Client: The target is chloramphenicol acetyltransferase from an unclassified Loktanella: MIIKYLRRLRARRRQYRNVSKSAKLEWPVSPGGAIIKDRASIGRYTYLIRGTRVARGTTIGRFCTIATGVDIGPPEHPMDWMSVHSFQYNTGHFRDVPGYDKPRRIKHKSRPSTAIGHDVWIGTKVVVRRGVKVGDGAILGAGSFVNKDVPPHAIVGGIPALVIRYRFDAATIARFQRVKWWTLTPQEMDGITFNDVDAALDQIERIKAPAD

The starting antibody Fv, with heavy (HC) and light (LC) chains each numbered sequentially, is: VH: EVQLQESGPSLVKPSQTLSLTCSVTGDSITSGYWSWIRKFPGNKLEYMGYIYRSGRTYYHPSLKSRISITRDTSKNQHYLQLSSVTTEDTATYYCANPLGEYWGEGTLVTVSA VL: DIVLTQSPATLSVTPGDSVSLSCRASQSLWYFLHWYQQKSHESPRLLIKYADQRASGIPSRFSGSGSGTDFTLSINSVETEDFGMYFCQQNNNGHFTFGGGTKLEIK

A model of the two together, with the target as the first chain:
């Protein structure tokens, strides 16, 4: 009994070891030991796996499935300055080296933070470029470099990632965007026929319909 | 190959109901979604609405009070009804399958006294 | 409602010219924009689906680009059979709308 309790406490601490204090996790979230940087925001029922990194300011929606080795929104360096090196705008890496802080630093503008929608599946070893927007229900194939926005319910893959196909036809995708099933909890979705898209969406709409 | 064919009257009087049939061969109307689109004089297109494979309908808001799209799955046909027509409803009416990969030939409907 | 604004309204060209037609959306469509051609006395014909995917049977001189709010249809080396009306159409957020069209005509 006490041994099982202590094991659960240690497992819980390991899950949150790399979560920034300023990150906002909408309970319940399973961080899984992933690195979650400052001011990142993660929606409920999303889970991540160890080896994954979520950059500062990143937003991730609800019900996402994020595999190991994923890098979401890594920082970028200037490509059109004299150098690509951070000495031009930062002192952090060589703070202890004499004279490194002597040149006046120039402020570097970053791309906006990356935004991941709801119900997104991110495969193993995916890199999502900083500033990319990923639509609800998208699938990012394992090993992909995602450097462009991904539409809702698109399946993308490759280096760089391209749309392989859409999960559903245009009318069905539009219906998902209206219905927004991810606003419900699993308890509220009891009895839904999850493996029949048309039936499931009909059932969700009935649950969400105003009472007469 | 999917084929669509519109049929119905070419002349309708103001205040009457315009009724058209779309006959589909080569695919079932119980899959995908099936649309009505019209082209006005002056080469403007309007997406009127569609019937989804489940039978659920979706209409352009400007037509919501006057439009009805229905179907008969046993005949593989879907139907457009537009009530209280005016001369501004004079157009060529098309039916189309998902994304308009296939269109009917279109039928000109004139609303005139 | 999502408004689609096509420009120019009319484009006069000589066969062999390359042209670009613009479609702007009042709000983001992601890639949910499609292009259609309509010649006189014919039904519309799907050219490009999902912003940049050529429909079956469409010649390679037609291509689409863009995302979000700004979309372009390009015709490389216009042929005499290409003259007619071009429409963009969106299917984001439930009800679908067309742009006002661009007429491609011989100079």
């Amino acid at each position: 009994m006490i041994i099982k309790y202590l094991r659960r406490l240690r497992a819980r601490r390991r899950q949150y070891r790399n979560v920034s204090k300023s990150a906002k996790l909408e309970w319940p979230v399973s961080p899984g030991g992933a690195i979650i940087k400052d001011r990142a925001s993660i929606g409920r029922y999303t889970y991540l796996i160890r080896g994954t990194r979520v950059a500062r300011g990143t937003t991730i929606g609800r019900f996402c499935t994020i595999a190991t080795g994923v890098d979401i929104g890594p920082p970028e360096h200037p490509m059109d300055w004299m150098s690509v090196h951070s000495f031009q705008y930062n002192t952090g890496h060589f703070r202890d080296v004499p004279g490194y802080d002597k040149p006046r630093r120039i402020k570097h503008k970053s791309r906006p933070s990356t935004a991941i929608g709801h119900d997104v599946w991110i495969g193993t070893k995916v890199v999502v470029r900083r500033g990319v927007k990923v639509g609800d229900g998208a699938i990012l194939g394992a090993g992909s470099f995602v450097n462009k926005d991904v539409p809702p319910h698109a399946i993308v893959g490759g280096i760089p990632a391209l749309v392989i196909r859409y999960r559903f036809d245009a009318a069905t995708i539009a219906r998902f965007q209206r219905v927004k099933w991810w606003t419900l909890t699993p308890q509220e979705m009891d009895g839904i026929t999850f493996n029949d898209v048309d039936a499931a969406l009909d059932q969700i709409e009935r649950i969400k319909a105003p009472a007469d | 190959e999917v084929q669509l064919q519109e049929s119905g009257p070419s002349l309708v009087k103001p205040s009457q109901t315009l009724s058209l049939t779309c006959s589909v061969t080569g695919d079932s109307i119980t899959s995908g979604y099936w649309s009505w689109i019209r082209k006005f004089p002056g080469n403007k297109l309007e997406y009127m609405g569609y019937i989804y494979r489940s039978g659920r309908t979706y209409y352009h808001p400007s037509l919501k009070s006057r439009i009805s799209i229905t179907r008969d799955t046993s005949k593989n046909q879907h139907y457009l009804q537009l009530s209280s027509v005016t001369t501004e409803d004079t157009a060529t009416y098309y039916c189309a399958n998902p994304l308009g990969e296939y269109w009917g030939e279109g039928t000109l409907v004139t609303v005139s006294a | 409602d999502i408004v689609l604004t096509q420009s120019p309204a009319t484009l006069s060209v000589t066969p062999g010219d390359s042209v670009s037609l613009s479609c702007r959306a009042s709000q983001s469509l992601w890639y949910f924009l499609h292009w259609y051609q309509q010649k006189s006395h014919e039904s519309p014909r799907l050219l490009i689906k999902y912003a940049d995917q050529r429909a079956s049977g469409i010649p390679s001189r037609f291509s689409g680009s863009g995302s979000g709010t700004d979309f372009t249809l390009s015709i490389n080396s216009v042929e005499t059979e290409d003259f007619g009306m071009y429409f963009c159409q969106q299917n984001n957020n439930g009800h679908f709308t067309f742009g006002g069209g661009t007429k491609l005509e011989i100079k």

Consultant: All structures and binding outcomes here are computed predictions rather than measurements.

Client: Would a candidate with HC L99I, LC N92Q and LC N93S beat the starting design?

Consultant: Probably not; it is predicted to fall far short. Originally, HC L99 grazes target A170, LC N93 grazes target Q177 and R178, and LC N92 has no steady partner. The candidate has no reliable pose, which those marginal contacts don't explain.

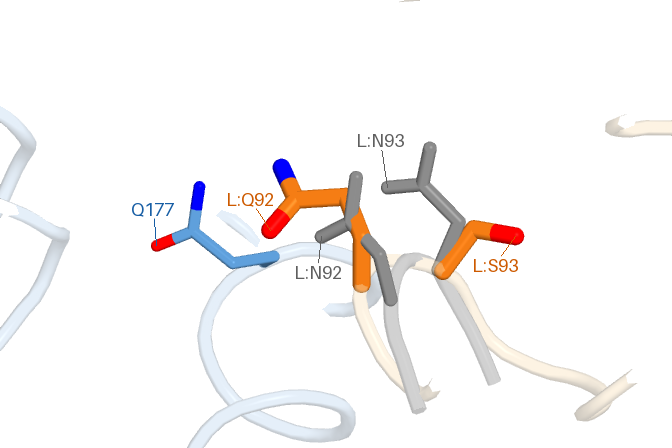
LC N93S and N92Q beside target Q177, with old side chains gray, new ones orange and target residues blue. In every panel, a dashed line is a polar contact in that particular model; the text goes by what most predictions agree on, which may be fewer bonds.

Client: Is HC R53V with HC Y58N an improvement or a regression?

Consultant: A large predicted regression. HC R53 forms salt bridges with target D169 and D198 and hydrogen-bonds to T172, while HC Y58 packs against and hydrogen-bonds to target R178. No convincing complex remains, plausibly because valine lacks the charge and asparagine the reach.

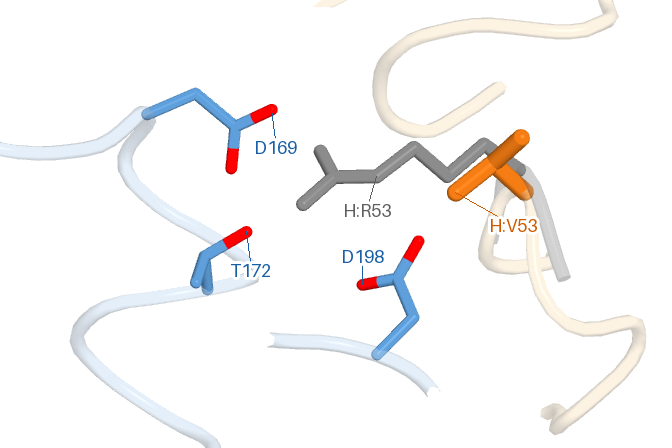
HC R53V, overlaid on the earlier pose, with target D169, T172 and D198.

Client: Do HC R53H, HC Y58E and LC F32Y tighten or loosen binding?

Consultant: They loosen it greatly in the prediction, leaving the pose uncertain. Besides replacing the same two HC residues, this adds a hydroxyl to LC F32, which nestles against target P151, P152, Y166 and I173. That largely nonpolar patch may disfavor it, but the effects are inseparable.

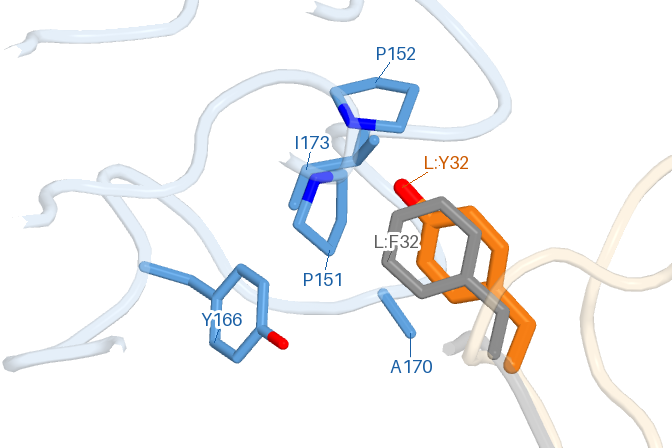
LC F32Y among target P151, P152, Y166, A170 and I173.

Client: Does binding rise after LC F32L, Y50M and G94S?

Consultant: No, predicted binding falls steeply. LC F32 and Y50 both rest against target Y166, while LC G94 skims target A174 and R178. The candidate cannot be placed confidently; flexible side chains may substitute poorly for the two flat rings.

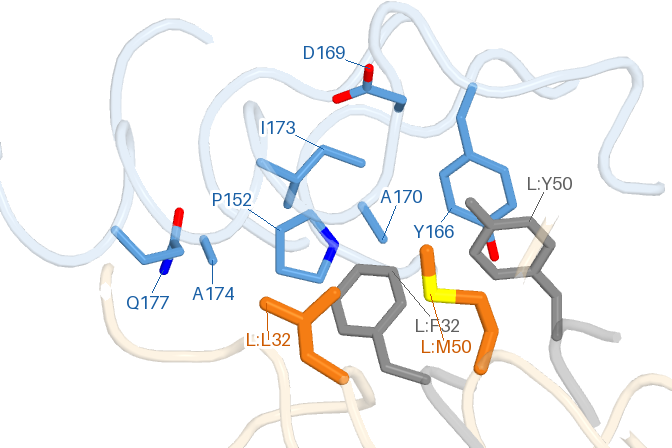
LC F32L and Y50M with target residues including P152, Y166 and I173.

Client: Could LC N92F give a tighter hold?

Consultant: Yes, the modelled hold is tighter. Where asparagine has no steady contact, phenylalanine lies against target P152, probably extending the nonpolar contact around that proline. This becomes the best design so far.

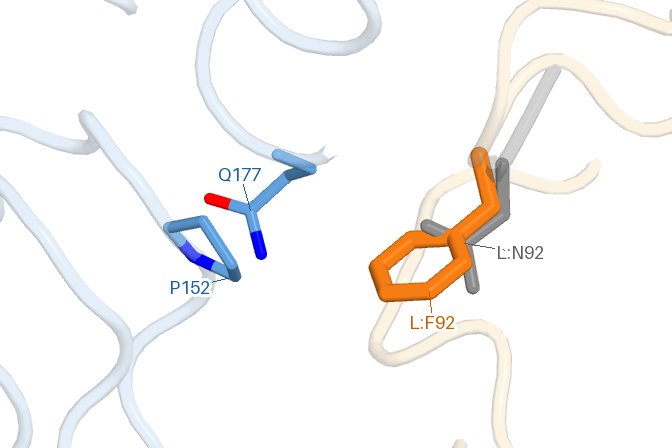
LC N92F with target P152 and Q177.

Client: Should adding HC G32Q, R56S and L99N keep, gain or lose binding?

Consultant: It is expected to keep it, about level. HC R56 forms salt bridges with target D202 and E205 and leans on the like-charged R175; serine only hydrogen-bonds to D202. HC S54 gains a bond to D202, and HC Y52 trades target T172 and D198 for R175 and R178, perhaps compensating. HC Q32 and N99 make little or no contact. These replacements aren't kept.

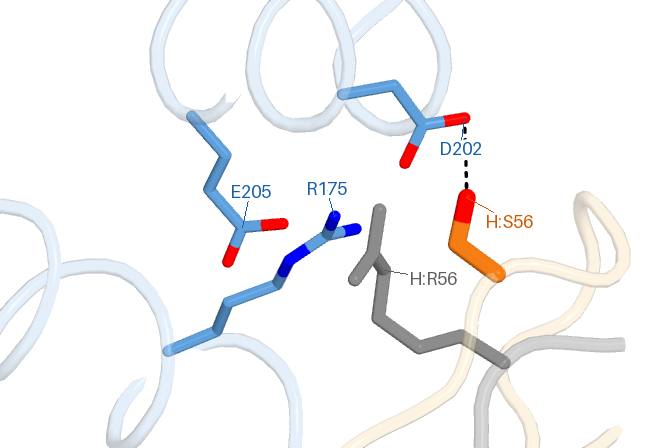
HC R56S with target R175, D202 and E205.

Client: Would HC Y50L, HC R53Y and LC G94R beat the best design so far?

Consultant: Probably not; predicted binding is far weaker, with no dependable pose. The replacements remove HC Y50's ring from target A171 and HC R53's charge, and put arginine near target R178. Any of these could contribute.

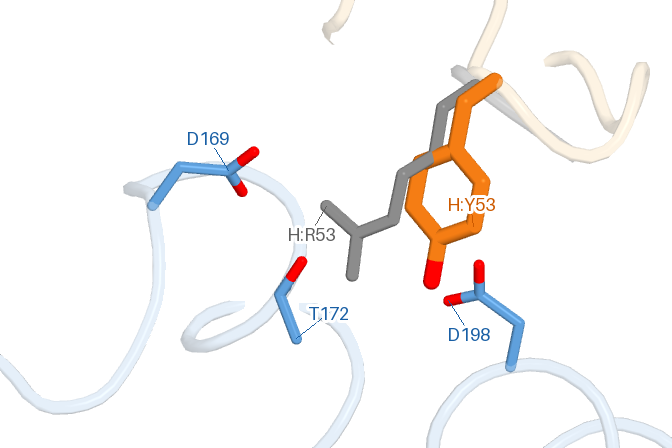
HC R53Y, overlaid on the earlier pose, with target D169, T172 and D198.

Client: Is HC R56S alone a step forward or back?

Consultant: A large step back, as modelled. The salt bridges to target D202 and E205 again give way to a hydrogen bond with D202. HC Y58 gains packing against target R175, but HC Y33 loses it against D169. Since the earlier combination holds level, serine's cost apparently depends on the accompanying replacements.

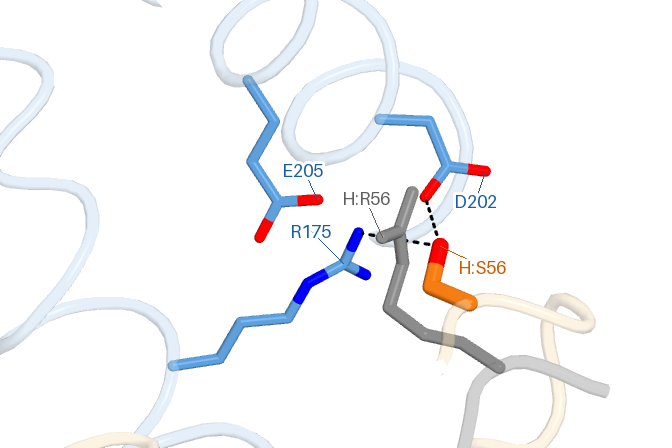
HC R56S beside target R175, D202 and E205.

Client: With LC N91R, is binding tightened or loosened?

Consultant: Sharply loosened, by the prediction. LC N91 sits against target A170, and with arginine no reliable pose emerges. A long, charged side chain probably doesn't fit there.

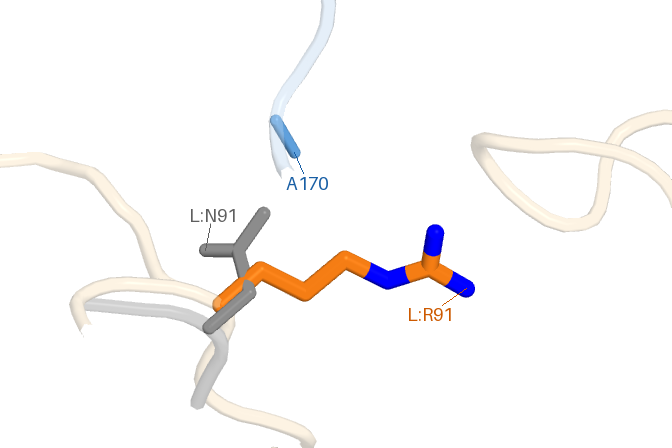
LC N91R beside target A170.

Client: Does binding rise after HC Y52I?

Consultant: No, computed binding stays flat. Tyrosine contacts target A171 and T172 and hydrogen-bonds to T172 and D198; isoleucine merely brushes A171 and R175. LC W30 also loses contact with target D149. Those interactions seem dispensable, but with no gain, tyrosine stays.

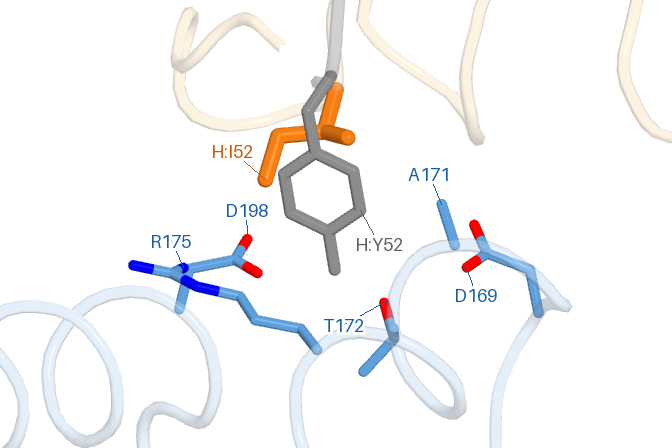
HC Y52I with target D169, A171, T172, R175 and D198.

Client: Could HC R56K with LC F96Y strengthen the hold?

Consultant: No, the predicted hold is much looser, with no settled pose. Lysine keeps the charge but may bridge target D202 and E205 less well. LC F96 lies against target A171 and A174, whose methyl groups offer a new hydroxyl no partner. Either replacement could be responsible.

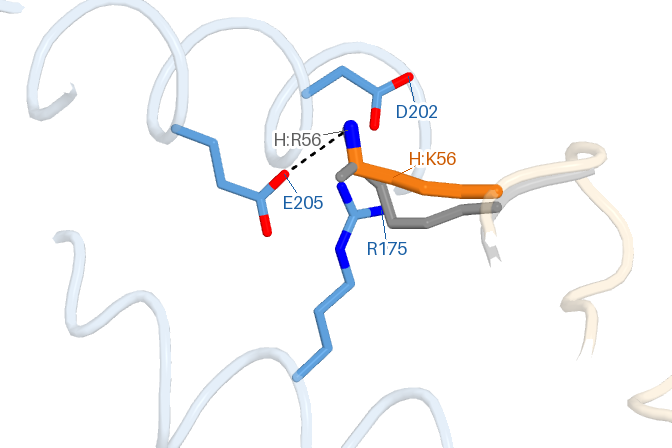
HC R56K with target R175, D202 and E205.

Client: Are HC G32D, HC S54Y and LC F92Y expected to keep, gain or lose binding?

Consultant: They are expected to lose much of it, and the pose is unresolved. HC G32 skims target D169, so aspartate may be repelled. HC S54 sits against target D198, where tyrosine may be too bulky. LC F92Y adds polarity by target P152. No single cause is isolated.

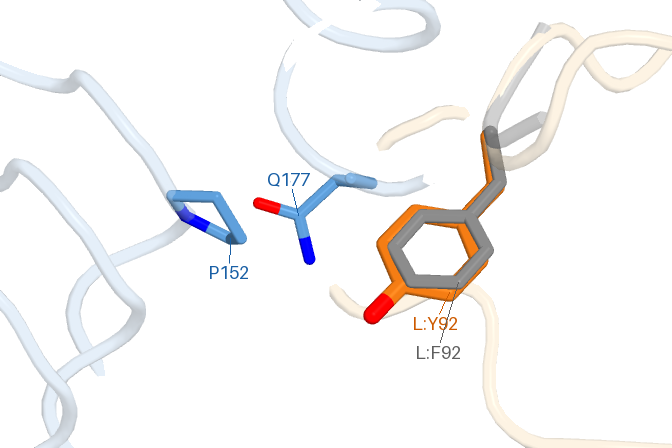
LC F92Y, overlaid on the earlier pose, with target P152 and Q177.

Client: Is HC S54G with LC N91R and F96Y an improvement or a regression?

Consultant: A severe predicted regression. The original residues touch target D198, A170 and the A171/A174 pair, respectively, and the candidate has no trustworthy pose. LC N91R, damaging alone, may suffice to explain it.

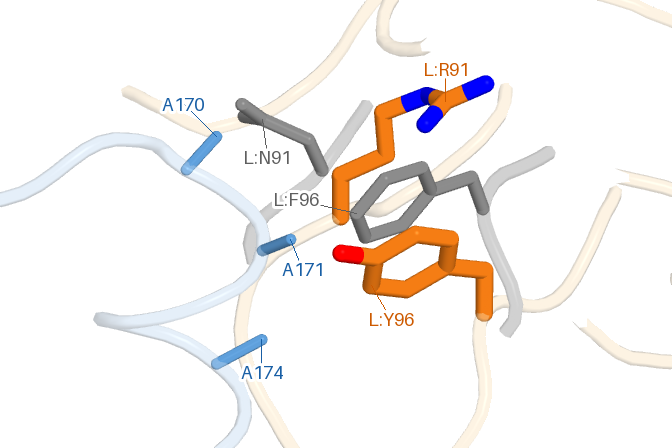
LC F96Y and N91R with target A170, A171 and A174.

Client: Do HC R56S, LC N91S and LC G94L tighten or loosen binding?

Consultant: They tighten it, in the model. Where glycine only grazes target R178, LC L94 packs against A174, R175 and R178. LC S91 eases off target A170, HC S54 and S56 hydrogen-bond to target D202, and LC F92's backbone bonds to target Q177. HC Y50 and Y52 release target A171, with Y52 shifting to R175. Leucine's packing may help offset the lost salt bridges, though no candidate isolates it. All three carry forward.

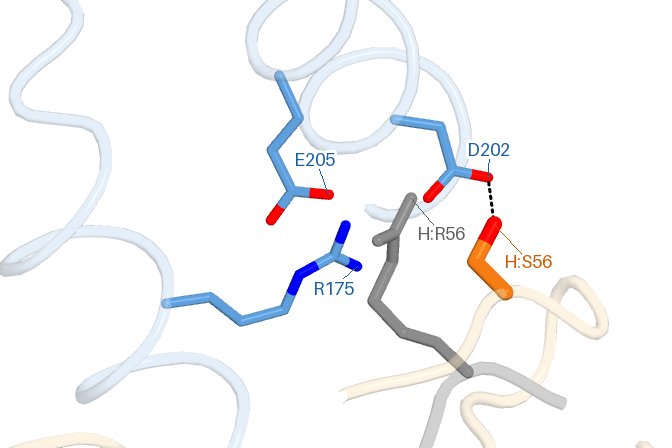
HC R56S near target R175, D202 and E205.

Client: Does binding rise after LC N93D and H95D?

Consultant: Yes, predicted binding rises. LC N93 only brushes target A174, and LC H95 target R178, whereas both aspartates form salt bridges with R178. HC Y33 gains packing and a hydrogen bond with target R175, while LC F92's bond to Q177 and LC L94's contact with R178 disappear. Charge pairing probably outweighs those losses, and both replacements stay.

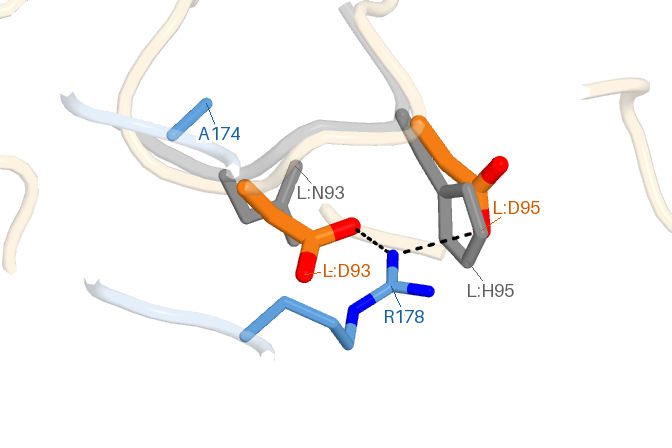
LC N93D and H95D with target A174 and R178.

Client: Which design is best overall?

Consultant: The one carrying HC R56S and LC N91S, N92F, N93D, G94L and H95D. It has a confidently modelled interface and is predicted to bind far better than the start: VH: EVQLQESGPSLVKPSQTLSLTCSVTGDSITSGYWSWIRKFPGNKLEYMGYIYRSGSTYYHPSLKSRISITRDTSKNQHYLQLSSVTTEDTATYYCANPLGEYWGEGTLVTVSA VL: DIVLTQSPATLSVTPGDSVSLSCRASQSLWYFLHWYQQKSHESPRLLIKYADQRASGIPSRFSGSGSGTDFTLSINSVETEDFGMYFCQQSFDLDFTFGGGTKLEIK

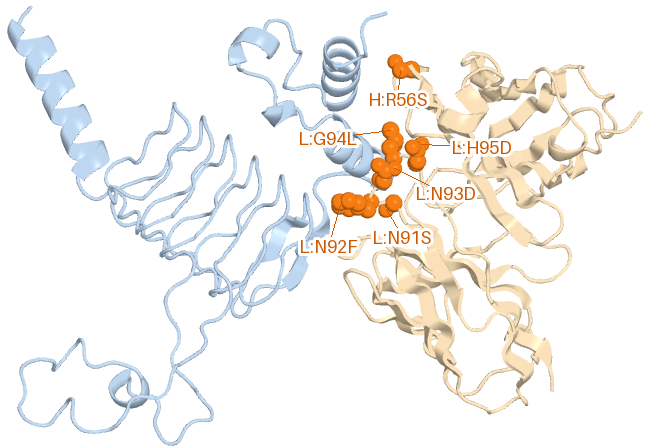
The whole final complex, target pale blue and binder pale orange, with side chains that differ from the start as orange spheres.

Client: What does this target want from a binder?

Consultant: The predictions favor aromatic rings over target P151, P152 and Y166, supplied by LC W30, Y31, F32 and Y50. LC F92 helps when introduced, although its P152 contact isn't evident in the final complex. Along the target helix, they favor nonpolar side chains at A170, A171 and A174, from HC L99 and P98 and LC L94 and F96, with HC Y33 engaging T172 and R175.

They also favor matched charges: HC R53 facing target D169 and D198, and LC D93 and D95 facing target R178, supported by HC Y58. HC position 52 tolerates isoleucine.

They disfavor arginine at LC 91 and HC R56S without compensating replacements. Every candidate replacing HC R53, HC Y58, LC F32 or LC F96 also fares far worse, though always alongside other changes, so keeping them is the cautious choice.